An antibody Fv against an acidic helix of a DUF2750 protein

A glutamate projects from a helix in the middle of this site, within reach of both antibody chains. It belongs to the target, a DUF2750 domain-containing protein from Aeromonadales. Everything said here about structure and binding comes from computed predictions, not measurements.

Target sequence: MSDSHQQDYQRFLDEVTANHVMWGVRFGEEWVVCDSSEFEDTEVMPVWSTEAEAKAQCIDEWAEYIPFEISLAEFLEVWVEDMSEDGVRIGPNWDEDLDGVELDVLELVKALA

Starting Fv: VH: QVQLQQPGTDLVKPGASVKLSCKASGYTYPNYFIHWVKQRPGQGLEWIGNIWTLVDITNQNEKFKNKATLTVDKSSSTAYMHLSSLTSEDSAVYYCAILRPRYDYWGQGTTLTVSS VL: DIVMTQSQKFMSTSVGDRVSVTCKASQNVNNYVAWYQQKPGQSPKALIYSASTRASGVPDRFTGSGSGTDFTLTISDVQSEDLTEYFCEQLYNLIYTFGGGTKLEIK

Folding the sequences together gives this model.
């Protein structure tokens, strides 16, 4: 039986590879990050393969946040290094409850290759 | 402080091949791109391609698909560009670079002269 | 490939002037445009990233603007050292391209 979160992760890989963009959620200069479910004192940045999914998260206390595009080139050349230095993990295509696959950013980079 | 070291000049004969080097120092993160840029005398910048150091995957301008081959030796932090079947059209300065949104690092360029 | 067009190869200006260098992309590149300065005999140096963000150490007289397909580098209060060549570049996809360059010359 397949995990729906694993299917969401595979869809993220497929769509980012095809479209060369991903989306975070941002207010001003502050990006949304969440606490890791796997590690203490560790943050996870959720990202989505579509603007619509990122926008769906902009409700309740994040109603003033907006979806914000990150190109695949910028992600690979800048974000990966910055997140790795800060120990921030990545959460691709999390659902409405902010549940999904969480992984090291270098593992995501290898999967996108 | 990051430095990209390139040899200053190289002189080669038409029809030969050459392997240009770009040694990175001060940059230890394993995931970055080394870009290669051509500039003929008095002309603009022409992007040749890059190599993704983590997985040795390249992206190249179609114009250079059969001219340039990009590689990296991680143990020496040195990127290489192999240019084949040289003609006078290949006489140029060749830069290597790391291109970040807020910072860029460029080598000083290698002046390649293809002359009989 | 995404073509970046700098329609003016040369522009005349004077020290103290305000000058704008333009760049047009053949398709939407959002804000993924950088501007580079190159002085004779030197390597290029980034001035602007992300269409409008000034690179570290770049004087305030350099400003970038635009999004989508039309981009502008503006130099206010031109200094003599600014009379050199400028290139735009798109970084939207993994196949990067430069504009043809614009050289600022003394009037």
């Amino acid at each position: 039986m397949s995990d729906s979160h694993q299917q969401d992760y595979q869809r993220f890989l497929d769509e980012v590879t095809a479209n060369h963009v991903m989306w975070g959620v941002r207010f001003g200069e502050e990006w949304v990050v969440c606490d890791s479910s796997e590690f203490e004192d560790t943050e996870v940045m959720p990202v989505w393969s579509t603007e619509a999914e990122a926008k769906a998260q902009c409700i309740d206390e994040w109603a003033e946040y907006i979806p914000f595009e990150i190109s695949l080139a910028e992600f690979l050349e800048v974000w990966v290094e910055d997140m790795s230095e800060d120990g921030v993990r990545i959460g691709p295509n999390w659902d409405e409850d902010l549940d999904g696959v969480e992984l090291d950013v270098l593992e995501l980079v290898k999967a996108l290759a | 402080q990051v430095q990209l070291q390139q040899p200053g000049t190289d002189l080669v004969k038409p029809g030969a091949s050459v392997k240009l080097s770009c040694k990175a120092s001060g940059y230890t993160y394993p995931n970055y791109f080394i870009h290669w840029v051509k500039q003929r005398p008095g002309q603009g910048l022409e992007w040749i391609g890059n190599i993704w150091t983590l997985v040795d995957i390249t992206n190249q301008n179609e114009k250079f698909k059969n001219k340039a081959t990009l590689t990296v030796d991680k143990s020496s932090s040195t990127a290489y560009m192999h240019l084949s079947s040289l003609t006078s059209e290949d006489s140029a300065v060749y830069y290597c670079a790391i291109l970040r949104p807020r910072y860029d690092y460029w080598g000083q360029g290698t002046t390649l002269t293809v002359s009989s | 490939d995404i073509v970046m067009t700098q329609s003016q190869k040369f522009m005349s200006t004077s020290v103290g002037d305000r000058v704008s260098v333009t760049c047009k992309a053949s398709q939407n590149v959002n804000n993924y445009v950088a501007w580079y300065q190159q002085k004779p005999g030197q390597s290029p140096k980034a001035l602007i990233y992300s269409a409008s963000t000034r690179a570290s150490g770049v004087p305030d007289r350099f400003t970038g603007s635009g999004s989508g397909t039309d981009f502008t580098l503006t130099i206010s209060d031109v200094q003599s050292e600014d009379l050199t060549e400028y290139f735009c570049e798109q970084l939207y996809n993994l196949i990067y391209t430069f504009g043809g360059g614009t050289k600022l010359e003394i009037k």

Numbering is sequential along each chain, and residues not marked heavy or light are the target's. In the starting model that glutamate, Glu77, hydrogen-bonded to heavy His35 and light Tyr96. Glu69, Glu74, Glu81 and Asp82 lay along the same face, while heavy CDR2 covered a more hydrophobic patch around Val109 and Ala113.

The first variant, heavy W52L, was favored by the calculation and became the best design so far. The tryptophan had rested against Leu76, Val109 and Ala113, whereas leucine only grazed Val109. Light Tyr32 gained a hydrogen bond to Glu74, so removing bulk may have let the Fv settle differently.

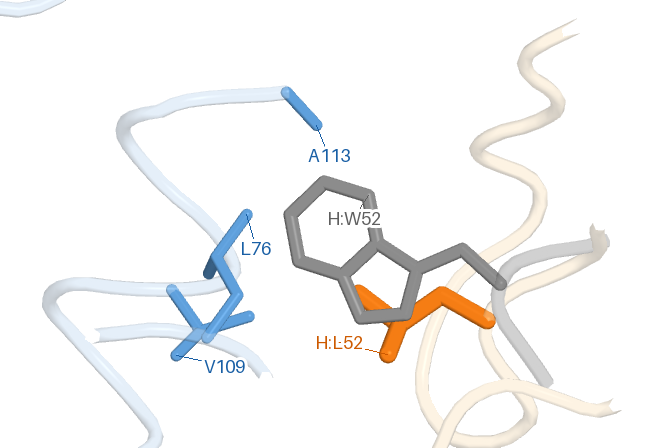
Heavy W52L near Leu76, Val109 and Ala113, with the old side chain gray, the new one orange and target residues blue. Only one of the repeated predictions is pictured each time, with dashes for its possible hydrogen bonds; the description keeps to bonds found in a majority of the models.

Light Y92F lowered predicted affinity. The tyrosine had only brushed Val21, Glu69, Ser71 and Ala73, and phenylalanine kept faint contact with Glu69 and Ser71. The hydroxyl may suit this partly polar edge, though such weak contacts explain little.

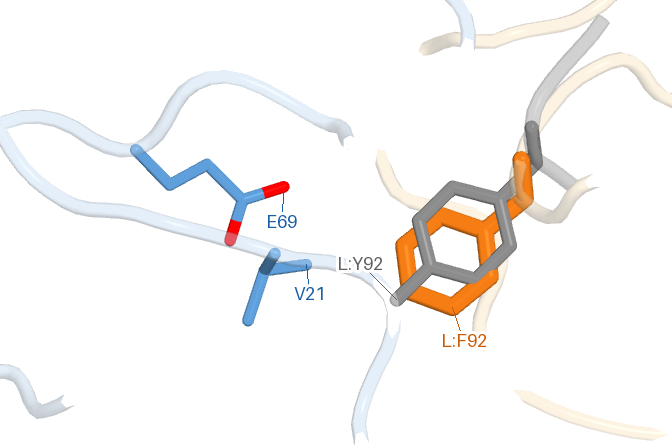
Light Y92F beside Val21 and Glu69.

Heavy Y29Q left predicted affinity about the same and was not kept. Tyrosine had lain against Glu81 and Glu85, and glutamine still met Glu81 while hydrogen-bonding to Glu85. The new bond plausibly offset the lost ring.

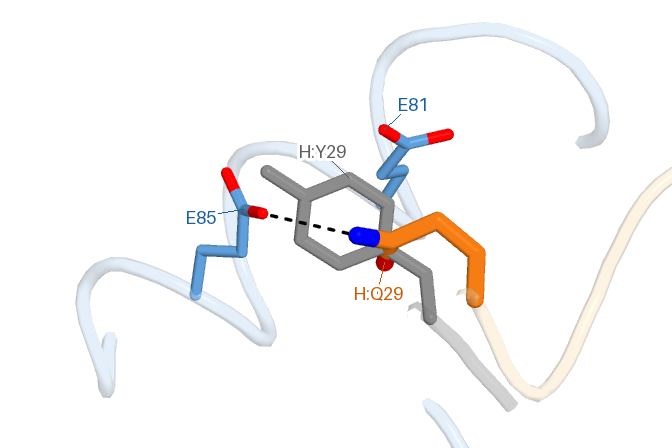
Heavy Y29Q beside Glu81 and Glu85.

Heavy R100D together with light Y92T was strongly disfavored by the calculation. The arginine's salt bridges to Glu81 and Asp82 gave way to a carboxylate close to Glu81, a likely source of repulsion. Threonine made only marginal contact with Ser71 and Ala73, and light Tyr32 lost Glu74 while gaining a bond to Glu69. The two swaps' shares of the loss could not be separated.

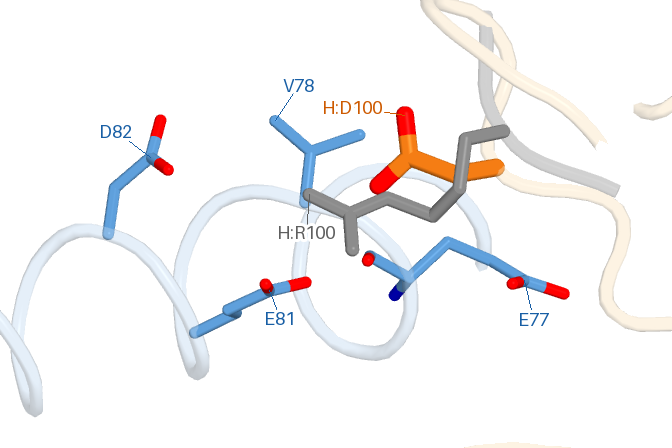
Heavy R100D among Glu77, Val78, Glu81 and Asp82.

Light Y32F was expected to hurt binding badly. Phenylalanine still leaned on Glu74 but could not reproduce the tyrosine's hydrogen bonds to that side chain and the Ser71 backbone. Farther off, heavy Tyr27 lost its bond to Glu81 and heavy Arg100 its bridge to Asp82, suggesting that this hydroxyl helped position the whole Fv.

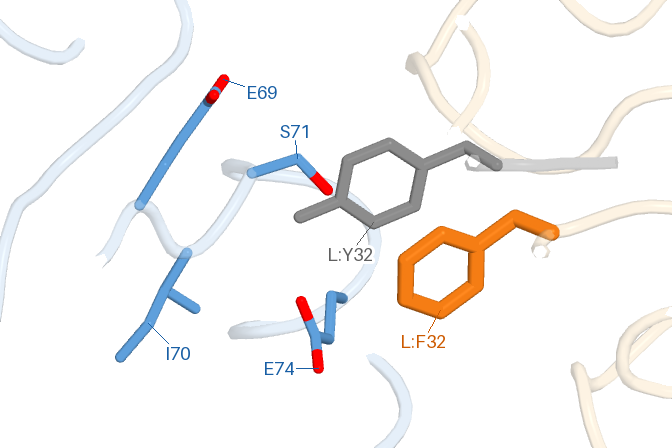
Light Y32F near Glu69, Ile70, Ser71 and Glu74.

Predicted affinity also fell when heavy L54D was combined with light L94A. The heavy-chain leucine had packed against Leu106 and Lys110, but aspartate scarcely reached Leu106 and formed no salt bridge with the lysine. On the light chain, alanine gave up close packing with Leu72 and Ala73. Both swaps removed hydrophobic surface, and either could account for the decline.

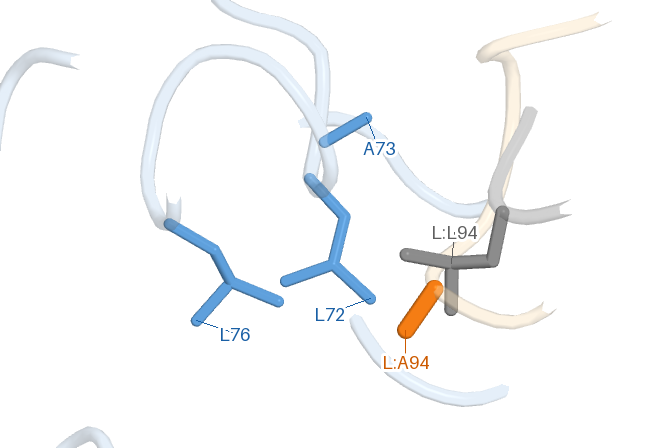
Light L94A near Leu72, Ala73 and Leu76.

The calculation disfavored light Y96H. Histidine preserved the tyrosine's hydrogen bond to Glu77, but heavy His35 lost its own, and light Asn30 and light Tyr32 lost bonds to Glu69 and the Ser71 backbone. The shorter side chain may have reached Glu77 only by shifting its neighbors.

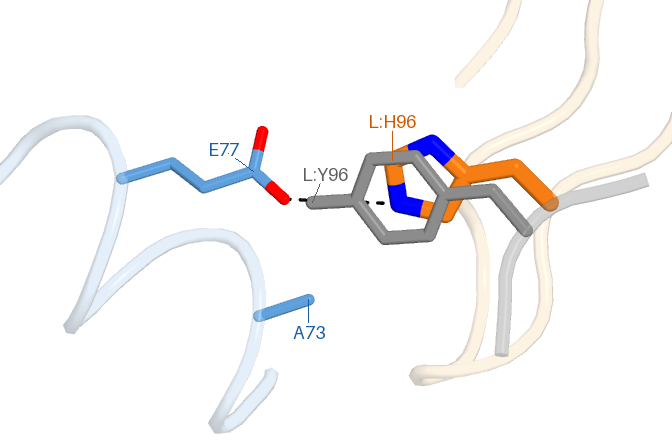
Light Y96H beside Ala73 and Glu77.

With heavy R100N, predicted affinity hardly moved, and arginine was retained. The salt bridges to Glu81 and Asp82 disappeared, but asparagine bonded to the Glu77 backbone and heavy Tyr103 picked up Glu81. A positive charge therefore seemed dispensable here when neutral hydrogen bonds could stand in.

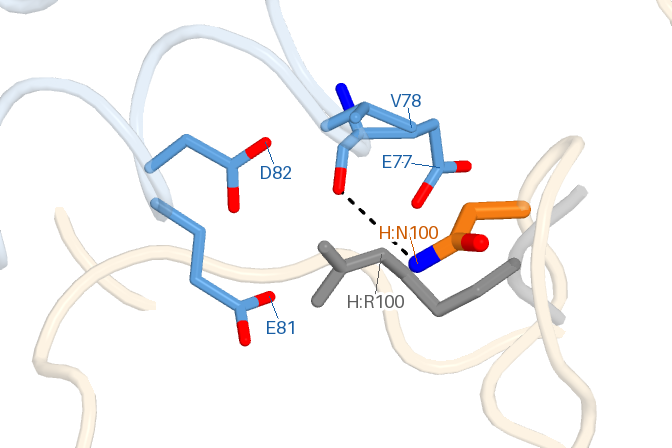
Heavy R100N among Glu77, Val78, Glu81 and Asp82.

Light N93Y was expected neither to help nor to hurt, and was set aside. Asparagine had just grazed Ala73, while tyrosine reached the loop residue His20. That added packing at the rim brought no apparent net benefit.

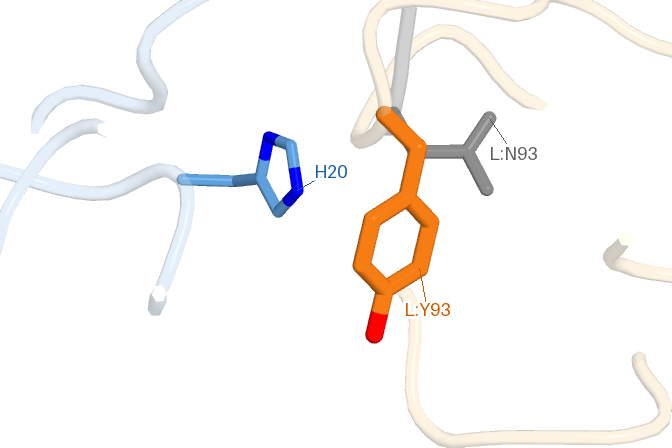
Light N93Y beside His20.

Light Y92W sharply decreased predicted affinity. Like tyrosine, the indole made only glancing contacts, trading Val21 and Ala73 for Asn19 and His20 while staying near Glu69 and Ser71. These contacts did not explain so large a drop.

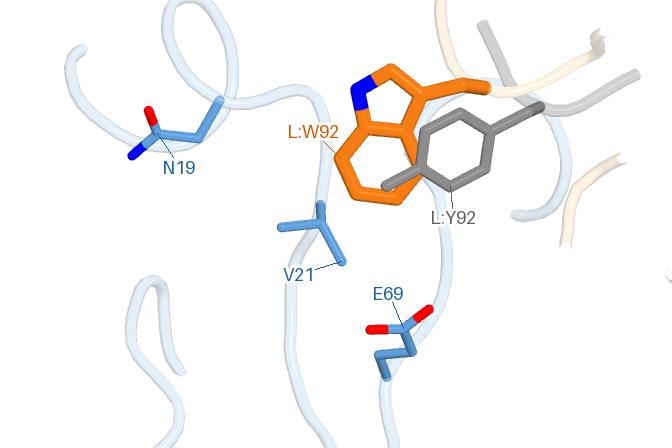
Light Y92W near Asn19, Val21 and Glu69.

Heavy L54Y increased predicted affinity and joined heavy W52L in the best design so far. Tyrosine covered Leu106 and Lys110 as leucine had, probably offering a broader surface to the leucine and the lysine's aliphatic stem. Heavy CDR1 also engaged more closely: heavy Tyr29 bonded to Ser84 and met Leu106, and heavy Asn31 bonded to the Leu76 backbone.

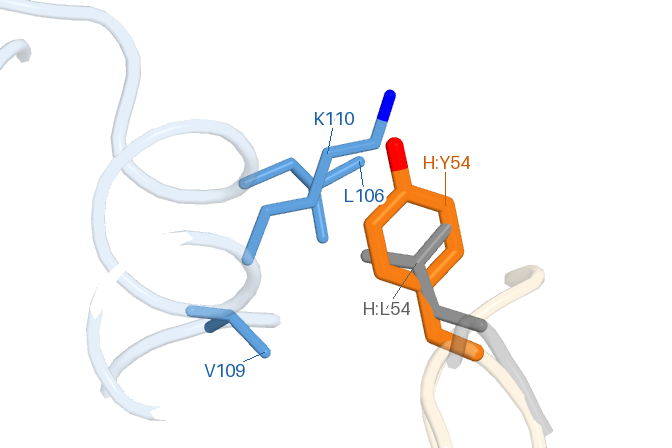
Heavy L54Y against Leu106, Val109 and Lys110.

Heavy H35A was strongly disfavored by the calculation. Histidine had hydrogen-bonded to Glu77, whereas alanine made no lasting contact with the target. A carboxylate enclosed in an interface needs partners to replace water, and losing one was the likely cost.

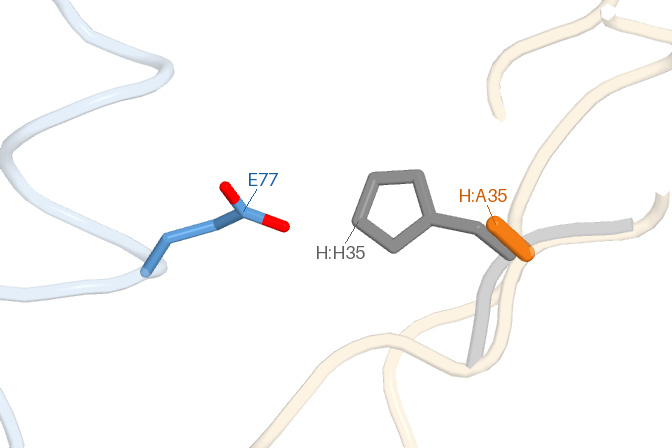
Heavy H35A near Glu77.

Heavy F33M was expected to hurt binding. Methionine lay against Leu76 and Glu77 just as phenylalanine had, but heavy Asn31 and heavy Arg100 lost their bonds to the backbone of those residues. The rigid ring may have held the surrounding loops in register better than a flexible chain could.

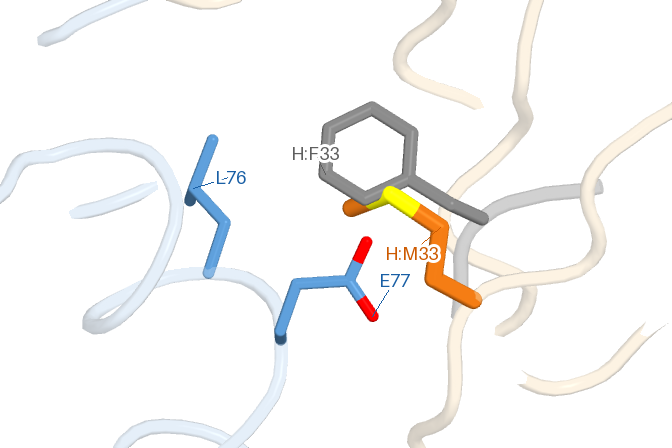
Heavy F33M against Leu76 and Glu77.

The calculation favored heavy P101R paired with light N31R, and both swaps entered the best design so far. The heavy-chain arginine kept proline's packing against Val78, added Glu74 and formed a salt bridge with Glu77. On the light chain, where asparagine had made no persistent contact, arginine lay against Phe68, bonded to the Glu69 backbone and bridged to Glu74. Both charges complemented the acidic face, although this variant alone could not divide the credit.

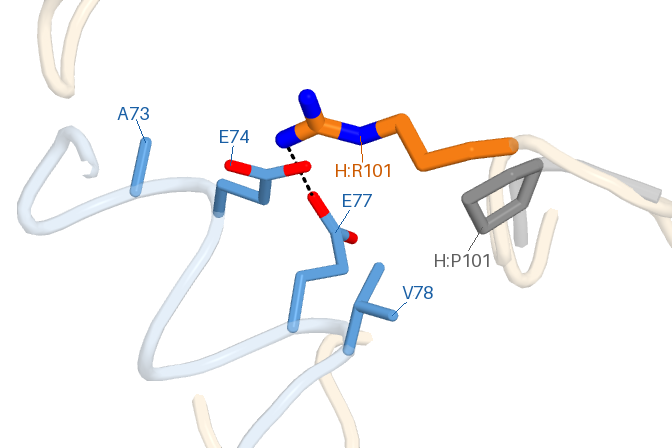
Heavy P101R among Ala73, Glu74, Glu77 and Val78.

Light R31N, a reversion that left heavy Arg101 in place, decreased predicted affinity, so the arginine stayed. Its contacts with Phe68, Glu69 and Glu74 vanished, heavy Arg101 lost its bridge to Glu77, and light Tyr92 lost packing against Val21 and Ser71. Light Arg31 thus contributed in its own right and may also have steadied the other arginine, whose separate benefit remained unestablished.

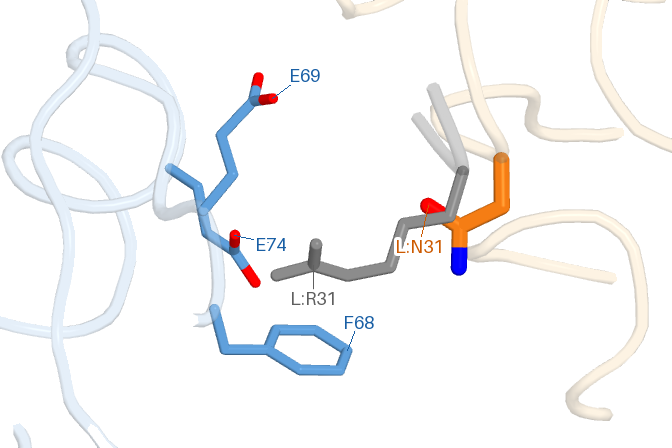
Light R31N near Phe68, Glu69 and Glu74.

The best design overall carried heavy W52L, L54Y and P101R with light N31R. The calculation favored it over the start by a wide margin and modelled its interface with confidence.

Final Fv: VH: QVQLQQPGTDLVKPGASVKLSCKASGYTYPNYFIHWVKQRPGQGLEWIGNILTYVDITNQNEKFKNKATLTVDKSSSTAYMHLSSLTSEDSAVYYCAILRRRYDYWGQGTTLTVSS VL: DIVMTQSQKFMSTSVGDRVSVTCKASQNVNRYVAWYQQKPGQSPKALIYSASTRASGVPDRFTGSGSGTDFTLTISDVQSEDLTEYFCEQLYNLIYTFGGGTKLEIK

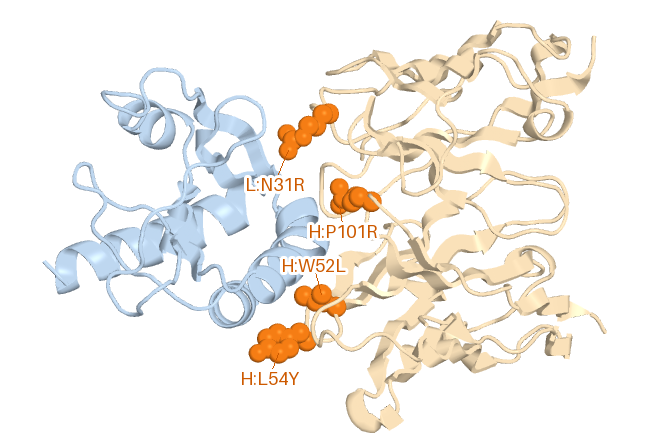
The final complex, with the target pale blue, the binder pale orange and side chains that differ from the start as orange spheres.

On this target, the predictions favored surrounding the central glutamates with hydrogen-bond donors and positive charge. Glu77 was best served by heavy His35 and light Tyr96, joined by heavy Arg101, and Glu74 by light Arg31 and the hydroxyl of light Tyr32. Beside that polar core, they favored aromatic rings at heavy 33 over Leu76 and at heavy 54 over Leu106 and Lys110, with leucine preferred to tryptophan at heavy 52. Tyrosine outperformed the other aromatics at light 92, while heavy 29, heavy 100 and light 93 each tolerated the neutral replacement tried alone. The clearest things to avoid were stripping donors from Glu74 or Glu77 and placing tryptophan at light 92. On the weaker evidence of paired swaps, the predictions also discouraged an acid next to Glu81 and the loss of hydrophobic side chains at heavy 54 and light 94.